Side-chain requirements of a nanobody against a bacterial HIT domain-containing protein

The target, a bacterial HIT domain-containing protein, has the sequence: MTERREWMPRAEWDALVRGEGCPLCVEVAALESVNTYGHTIADLRLSRLRLASNQSVRGYCVLICSKHVREPYELSGKDRRAFFEEMMQAGQALESVFQSIKMNFEILGNAVPHLHCHIIPRYYGDRAPGLPIHPDEEVVHLTVEEYEQQVASIRSTL

The starting binder, a nanobody, has the sequence: QVQLVESGGGLVQAGGSLRLSCAVSGRISSNYFPGWFRQAPGKEREFVATIDWDGSSALYADSVKGRFTISRDTAKNMVFLQMNSLKIEDTALYYCAVLDLKDGNLYGYGPLKYYWGQGTQVTVSS

The predicted pose of the binder on its target:
């Protein structure tokens, strides 16, 4: 039987919802472009685009809203439209660079309730035909040069 | 098992300074966000400050911004809170906490776990 995961205590969850101790708030405020989790590709008007350190799905990125909101409908209409337009720009750039056959956009937040979108390129013959891919089920890291080349390619195509 | 041990609390006059320390030990991933919370009598625990894994970026509650500075010594697994210009309303039990982002998954695909210290008392007198 698969081990069942537990939610954190409600008070801790509610604090993260308020942005108290939120690690994604720290991530979007960070000055360093590279950390354990990823490499900053670009700072857009309402978001930061990060190339994930785990590249088991080649081109996997995360678009992090620069404002701390739990849900996209908590943004003003103007800001919400900007965030979604930036998602489209990122997805288009990734398709162009990686020649994916489909793009998966996943707005979750069940662990960190700060609006972000997983942008997951799909390739013909990849490991999950007809299903979503969990990008962290496998771990693949690139060389420093490979990360730099991917970041530069994506950035130039935005 | 993760252990967090705070020190450096005490009694101080308003306008004074204190420096809190937290030693982090045990089975914790390299991917954690340390922070400080506080709880005054009869109030809910509130966020004070957090800092990223390499110490380069920090987040503060509005009530302490400009007066408190969080820092860390990664080599010694220590977290610090420098508290300046202390006010009576800063009186509280101060907790060191770490949010463990296990498996390097900052973006929320994996479980998160808070670990808490026992707290160190800070009392600010007029």
């Amino acid at each position: 039987m698969t081990e069942r995961r537990e939610w954190m205590p409600r008070a801790e969850w509610d604090a993260l919802v308020r942005g108290e101790g939120c690690p994604l708030c720290v991530e979007v405020a960070a000055l360093e472009s590279v950390n354990t989790y990823g490499h900053t590709i670009a700072d857009l008007r309402l978001s930061r685009l990060r190339l994930a350190s785990n590249q088991s799905v080649r081109g996997y990125c995360v678009l992090i809203c620069s404002k701390h909101v739990r849900e996209p409908y908590e943004l003003s209409g103007k800001d919400r439209r900007a965030f979604f337009e930036e998602m489209m720009q990122a997805g288009q750039a990734l398709e162009s660079v990686f020649q994916s056959i489909k793009m998966n956009f996943e707005i979750l937040g069940n662990a960190v309730p700060h609006l972000h979108c997983h942008i997951i390129p799909r390739y013909y013959g990849d490991r999950a035909p007809g299903l979503p891919i969990h990008p962290d089920e496998e771990v693949v890291h690139l060389t420093v040069e490979e990360y730099e080349q991917q970041v530069a390619s994506i950035r130039s195509t935005l | 098992q993760v252990q967090l041990v705070e020190s450096g609390g005490g009694l101080v006059q308003a306008g004074g300074s204190l420096r809190l320390s937290c030693a982090v030990s045990g089975r914790i991933s390299s991917n954690y966000f340390p922070g400080w919370f506080r709880q005054a009598p009869g109030k809910e625990r509130e966020f004070v400050a957090t800092i990223d894994w390499d110490g380069s970026s920090a987040l503060y509650a509005d009530s302490v911004k400009g007066r408190f500075t969080i820092s860390r010594d990664t080599a010694k697994n220590m977290v610090f809170l420098q508290m300046n210009s202390l006010k009576i309303e800063d009186t509280a039990l101060y907790y060191c906490a770490v949010l463990d982002l296990k498996d390097g998954n900052l973006y929320g695909y994996g479980p998160l776990k808070y670990y808490w210290g026992q707290g160190t008392q800070v009392t600010v007198s007029s």

Residues are numbered sequentially along each chain, not by an antibody scheme. The site spans the target's helical Pro23–Glu27, the loops bearing Gly21 and Tyr37, and a strand surface formed by Val62, Ile64, His116 and His118. All three CDRs contribute, with CDR3 also reaching target Arg5, Glu12 and Asp136. Nothing was tested at the bench: all structures and binding effects are model predictions. Each mutant is built from, and compared with, the current lead, initially the starting binder.

(1) Y107V+Y114F, both in CDR3, is predicted to diminish binding. Binder Tyr107 lies against target Leu24, Tyr37, Val62 and Ile64 and hydrogen-bonds to Glu27; valine loses that bond and the reach to Tyr37 and Ile64. Binder Phe114 adds target Met8 and Leu16 to the existing Glu12 contact, so position 107 is the likelier cause.

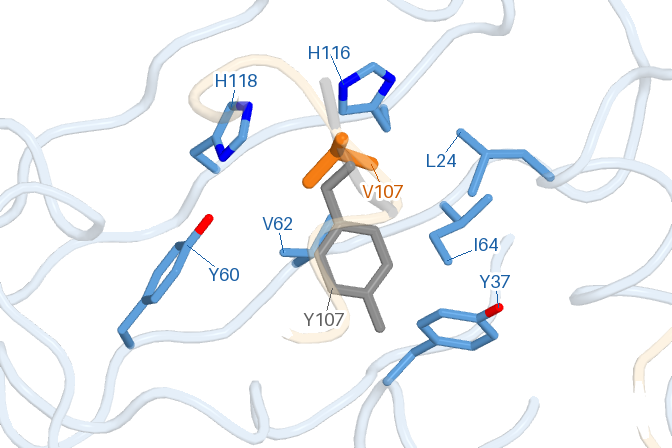
Y107V near target Leu24, Tyr37, Val62 and Ile64, with the old side chain gray, the new one orange and target residues blue. Dashes in these pictures mark polar contacts in a single prediction; the text goes by what most predictions agree on, which may be fewer bonds.

(2) With T50P+D52E in CDR2, the modelled interface deteriorates severely, and no reliable binding mode emerges. Binder Thr50 and Asp52 normally rest against target Gly21 and Val26. Proline may distort the backbone, or the longer glutamate may not fit, but there are no new contacts from which to judge.

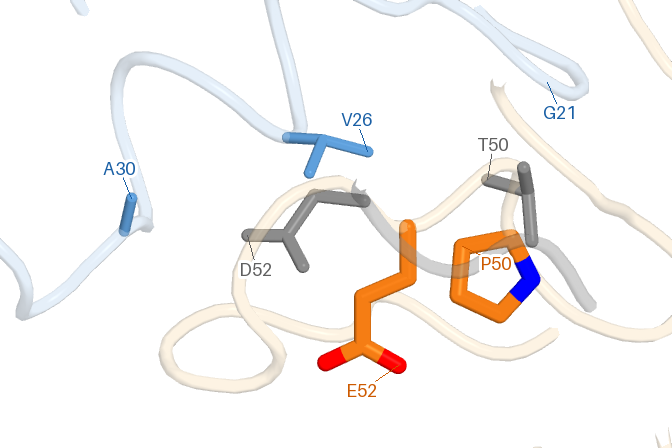
T50P+D52E laid onto the earlier design's pose, with target Gly21, Val26 and Ala30.

(3) F33L+S57N+L106H is predicted to be highly damaging, leaving the binder's placement uncertain. In the current lead, Phe33 (CDR1) covers target Pro23, Val26 and Tyr37, Ser57 (CDR2) meets Ala30, and Leu106 (CDR3) touches Pro23, Leu24 and Tyr37. Smaller or more polar replacements plausibly suit this largely nonpolar patch poorly.

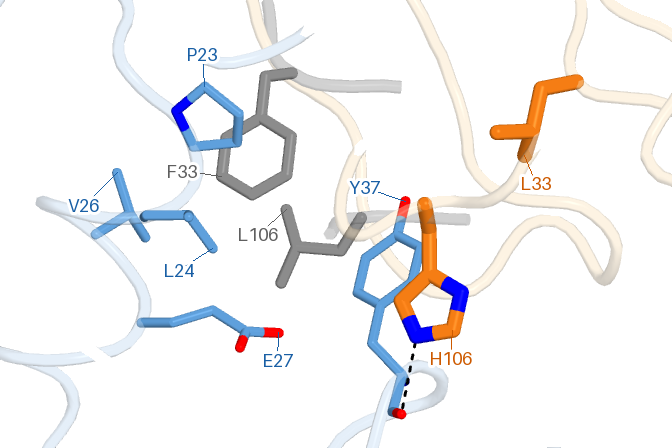
L106H and F33L beside target Pro23, Leu24, Val26 and Tyr37.

(4) P111E+L112V+Y114W in CDR3 is predicted to boost binding, and the mutant becomes the current lead. Binder Trp114 extends from target Glu12 to Leu16, Val112 preserves the Ala111 contact, and Glu111, like the proline, only grazes Arg5. Elsewhere, binder Asp103 forms a salt bridge with target Arg5 and Ser56 meets Glu32. The larger ring and the charge pair may both help.

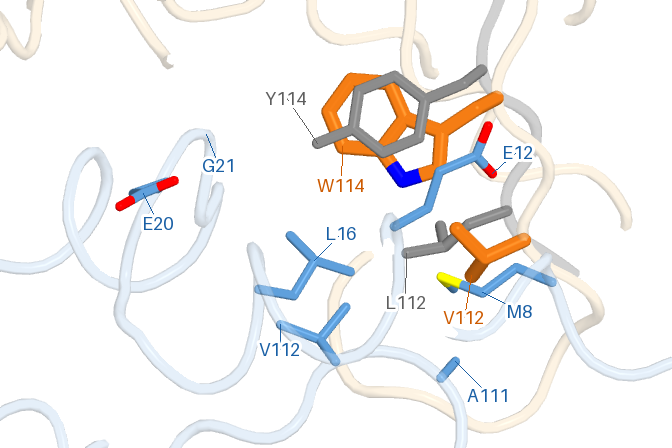
Y114W and L112V with target Met8, Glu12, Leu16 and Ala111.

(5) The modelled interface deteriorates with L106F+G110Y in CDR3. Binder Leu106 touches target Pro23, Leu24, Glu27 and Tyr37, whereas phenylalanine retains only Tyr37, suggesting that a rigid ring fits badly here. Binder Tyr110, replacing a glycine that contributes little contact, hydrogen-bonds to the backbone of target Asp136, but the Asp103 salt bridge to target Arg5 disappears.

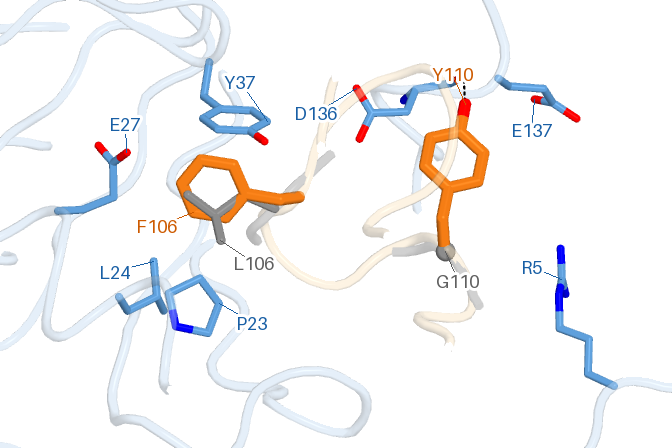
L106F and G110Y among target Arg5, Pro23, Leu24, Tyr37 and Asp136.

(6) N105D+E111P in CDR3 is predicted to be tolerated, with no clear gain, so the current lead stands. Binder residue 105 exchanges contact with target Asp136 for a hydrogen bond to Tyr60, and the restored Pro111 rests against Arg5. The Asp103 salt bridge is lost again, which suggests that it is dispensable or can be compensated.

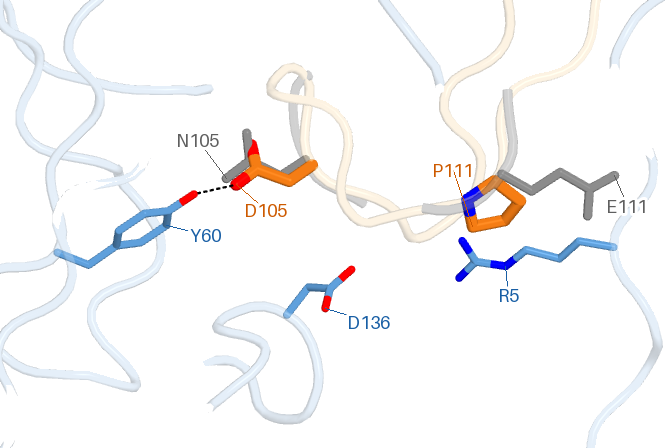
N105D and E111P with target Arg5, Tyr60 and Asp136.

(7) N31D+W53S is predicted to be advantageous, and both mutations are carried forward. In CDR1, Asp31 keeps the asparagine's contact with target Tyr37, adds Thr36, and hydrogen-bonds to Tyr37 through the backbone. In CDR2, Ser53 gives up most of the tryptophan's contact with target Thr36, and binder Ser56 leaves Glu32. Removing bulk may let CDR1 settle closer to this target loop.

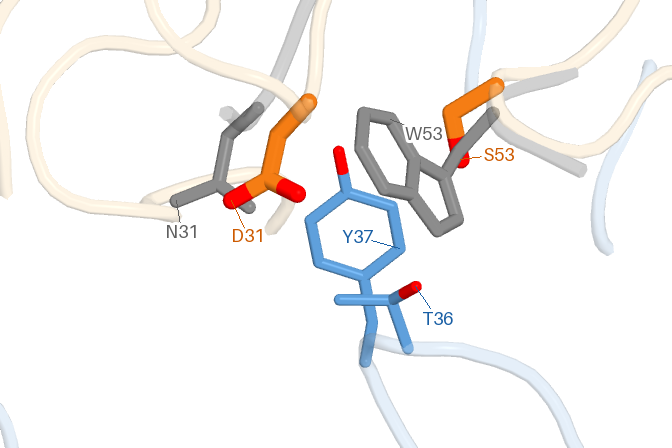
N31D and W53S beside target Thr36 and Tyr37.

(8) D31N+L59S sharply diminishes predicted binding. Binder Asn31 loses target Thr36 but keeps the backbone hydrogen bond to Tyr37. In CDR2, Leu59 covers target Cys25 and Val26, whereas serine only brushes Val26. Since earlier leads carried Asn31, the lost hydrophobic contact probably matters too, although the effects are not separated.

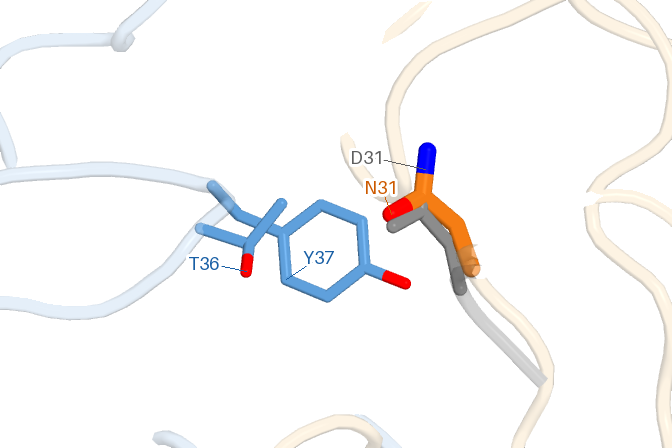
D31N beside target Thr36 and Tyr37.

(9) F33V+Y107A causes a large deterioration of the modelled interface. Binder Val33 keeps target Pro23 but loses Tyr37. Binder Ala107 retains backbone hydrogen bonds to target His116 and His118, yet gives up Leu24, Tyr37, Ile64 and the Glu27 bond. A new hydrogen bond from binder Ser53 to target Tyr37 apparently cannot make up for the missing rings.

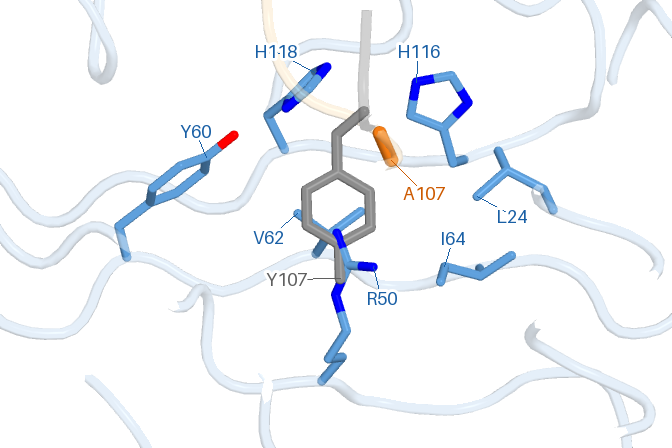
Y107A with target Leu24, Val62, Ile64, His116 and His118.

(10) L59R+G110E is predicted to be very damaging, and the complex cannot be modelled with confidence. The mutations put a charge where binder Leu59 covers target Cys25 and Val26, and a side chain where Gly110 passes Arg5 and Ala111. Burying a charge or restricting CDR3 could each be responsible.

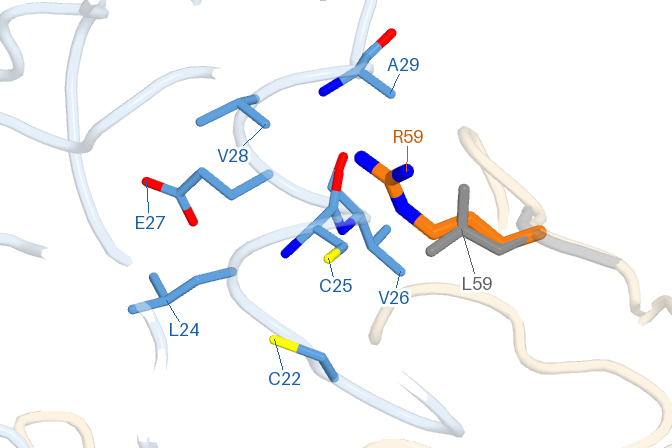
L59R laid onto the earlier design's pose, near target Cys25 and Val26.

(11) Under Y107I+V112T, predicted binding diminishes. Binder Ile107 holds no consistent contact with the target, so hydrophobicity alone seems unable to replace tyrosine. Binder Thr112 stays against target Ala111 and hydrogen-bonds to its backbone, as Ser57 now does with Val26. However, binder Asp52 and Asp103 approach target Glu27 and Asp136, respectively, where like charges may repel.

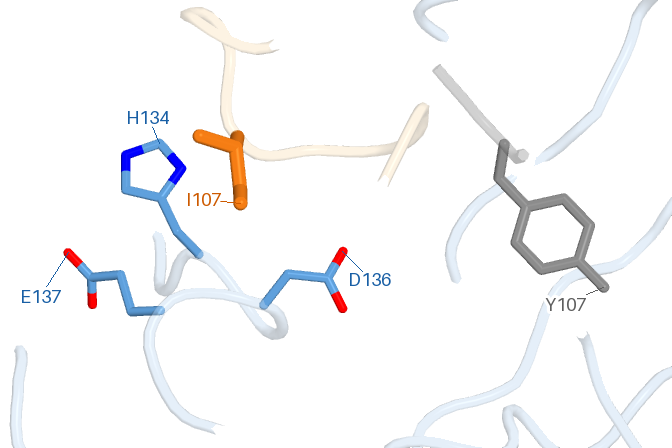
Y107I with the old binder laid onto the new pose, showing target His134, Asp136 and Glu137.

(12) For F33L+L59Q, the modelled interface deteriorates greatly. Binder Leu33, like valine before it, touches target Pro23 but misses Tyr37. Binder Gln59 abandons target Cys25 and Val26 for a hydrogen bond to the Gly19 backbone, probably a poor exchange for nonpolar contact.

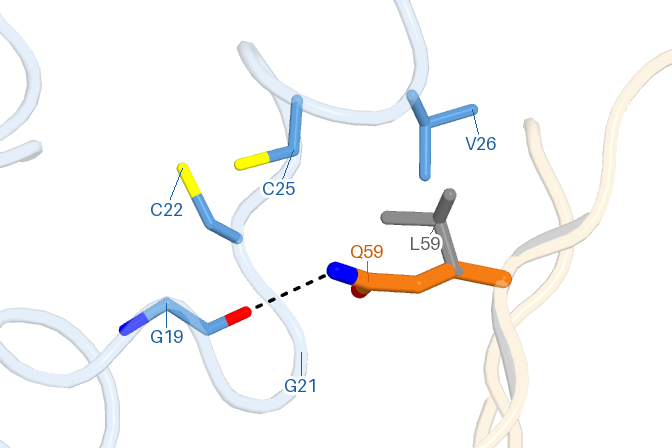
L59Q with target Gly19, Cys25 and Val26.

(13) S53I+D54V+W114Y is predicted to be damaging. In CDR2, Ile53 makes fuller contact with target Thr36 and Tyr37 than serine does, while Val54 loses the aspartate's faint contact with Asn35. Binder Tyr114 keeps target Glu12 and Leu16 and adds Met8. These contacts do not explain the decline.

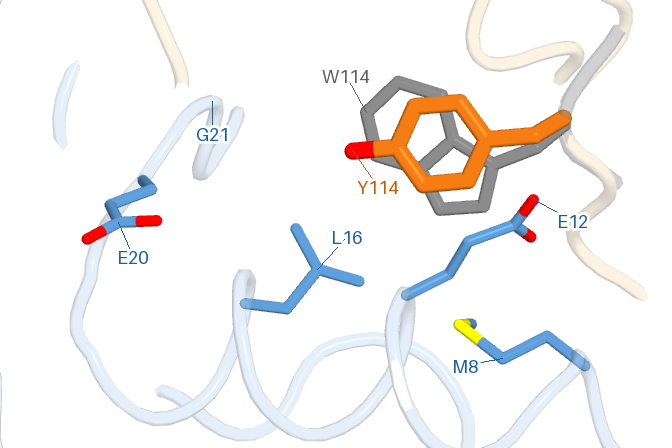
W114Y against target Met8, Glu12 and Leu16.

(14) L106N+E111L diminishes predicted binding. Binder Asn106 hydrogen-bonds to target Glu27 and stays beside Tyr37, but releases Pro23 and Leu24. Binder Leu111 lies against target Arg5 much as glutamate does, though without a complementary charge. As with phenylalanine at 106, withdrawal from target Pro23 and Leu24 is a plausible cost.

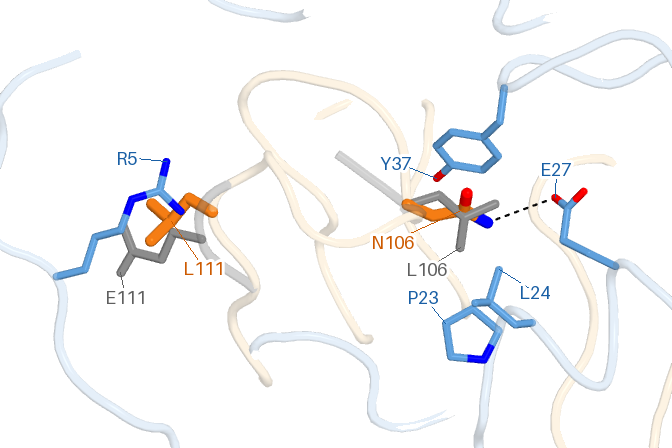
L106N and E111L with target Arg5, Pro23, Leu24, Glu27 and Tyr37.

(15) D31Q+G104I makes the modelled interface deteriorate. Binder Gln31 still touches target Thr36 and Tyr37 but lacks the backbone hydrogen bond. In CDR3, Ile104 loses the glycine's slight contact with target Tyr37 and may constrain the loop. Binder Ser57 gains a hydrogen bond to the target Val26 backbone, apparently too little to compensate.

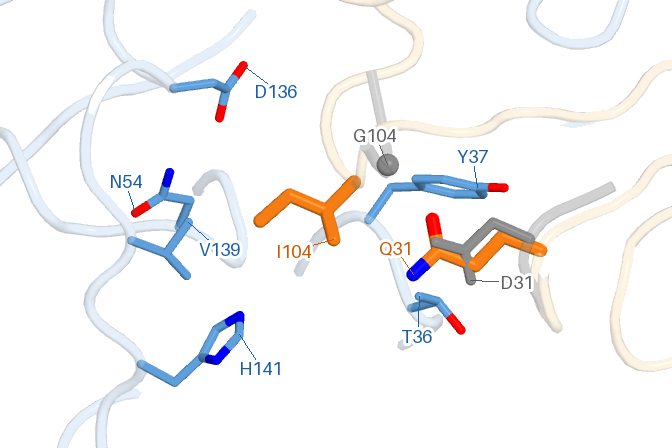
D31Q and G104I with target Thr36, Tyr37 and Asp136.

(16) With T50I+L101F the modelled interface improves, giving a new current lead. Binder Ile50 meets target Gly21 as threonine does, but with a wholly nonpolar side chain. In CDR3, residue 101 shifts from target Tyr37 to Pro23, whose ring is a natural partner for phenylalanine. Binder Ser57 bonds to the target Val26 backbone, while Trp114 loses Leu16. Either mutation could account for the gain.

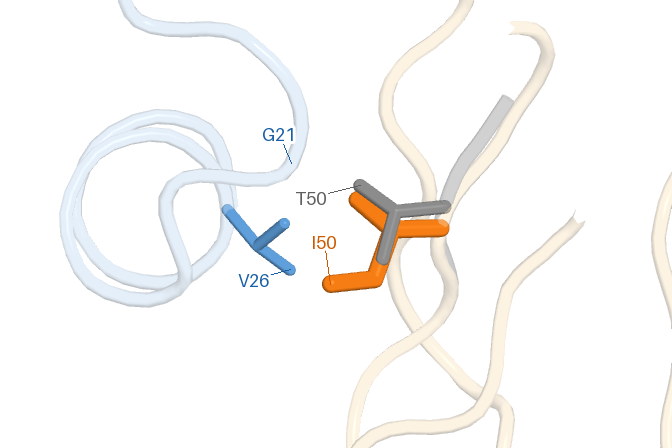
T50I beside target Gly21 and Val26.

(17) A58S+L106I is predicted to be tolerated, leaving the current lead in place. In CDR2, residue 58 only skims target Val26 as either alanine or serine. Binder Ile106 keeps target Tyr37 and trades Pro23 and Leu24 for Glu27. Losing those contacts is therefore not always costly, perhaps because binder Phe101 now covers Pro23.

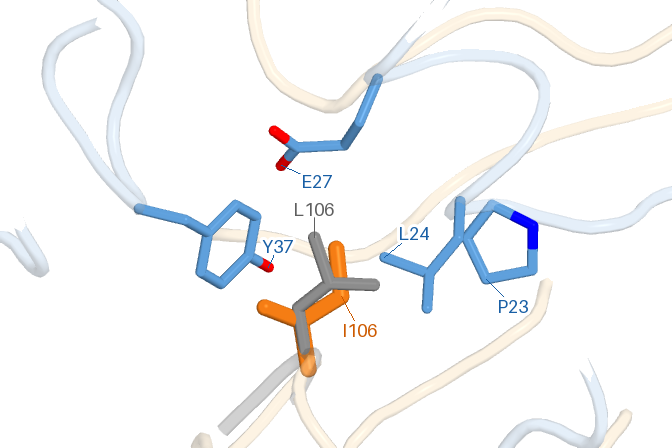
L106I among target Pro23, Leu24, Glu27 and Tyr37.

(18) L106I+Y109G in CDR3 is predicted to boost binding, and both mutations are kept. Binder Ile106 leaves target Pro23 but touches Leu24, Glu27 and Tyr37. Gly109 forfeits the tyrosine's hydrogen bond to target Glu106 and its contacts with Leu108, His118, His134 and Pro135. Meanwhile, binder Leu59 gains contact with target Cys25, and Asn105 with Tyr37. Because L106I brought no gain alongside A58S, the glycine may be what helps, perhaps by relaxing the loop.

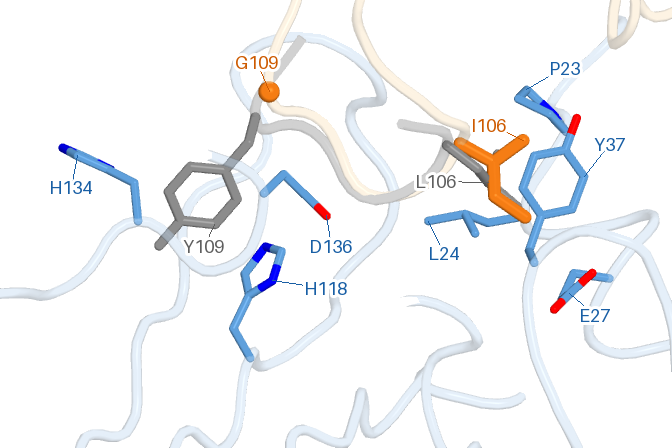
Y109G and L106I with target Leu24, Glu27, Tyr37, His118 and His134.

This last mutant is the best design overall. It carries N31D+T50I+W53S+L101F+L106I+Y109G+P111E+L112V+Y114W, and its confidently modelled interface is predicted to be far better than that of the starting binder.

Its sequence is: QVQLVESGGGLVQAGGSLRLSCAVSGRISSDYFPGWFRQAPGKEREFVAIIDSDGSSALYADSVKGRFTISRDTAKNMVFLQMNSLKIEDTALYYCAVLDFKDGNIYGGGEVKWYWGQGTQVTVSS

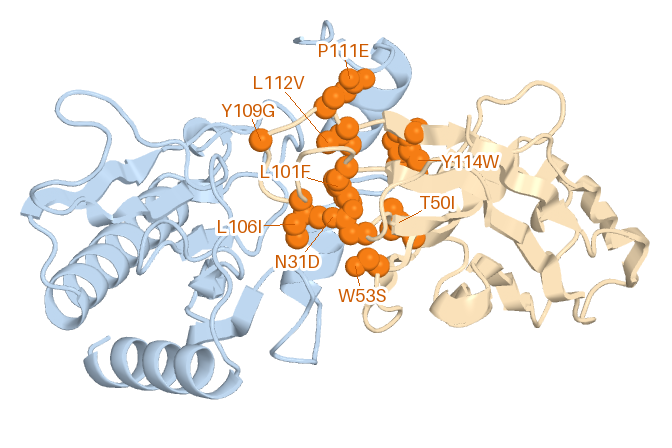
The whole final complex, with the target pale blue, the binder pale orange and side chains that differ from the start as orange spheres.

The predictions favor a binder that covers target Pro23–Val26 and Tyr37 with well-fitted nonpolar side chains. At binder position 107 they favor tyrosine, whose ring reaches target Leu24, Tyr37, Val62 and Ile64 while it hydrogen-bonds to Glu27. They also favor phenylalanine at 33, bridging target Pro23 and Tyr37, leucine at 59 against Cys25, and leucine or isoleucine at 106. Binder Ile50 and Phe101 extend this surface over target Gly21 and Pro23. At the margins, the preferred combination has binder Asp31 beside target Tyr37, a small residue at 53, glycine at 109, and Val112 and Trp114 against target Ala111 and Glu12.

Predicted binding suffers in mutants with aliphatic residues at 33 or 107, polar or charged residues at 59, polar or aromatic residues at 106, proline at 50 together with glutamate at 52, or side chains in place of Gly104 or Gly110. Since mutations were always combined, these preferences are inferred, most securely where a pattern recurs. Overall, the predictions favor preserving the nonpolar core over trading it for new hydrogen bonds.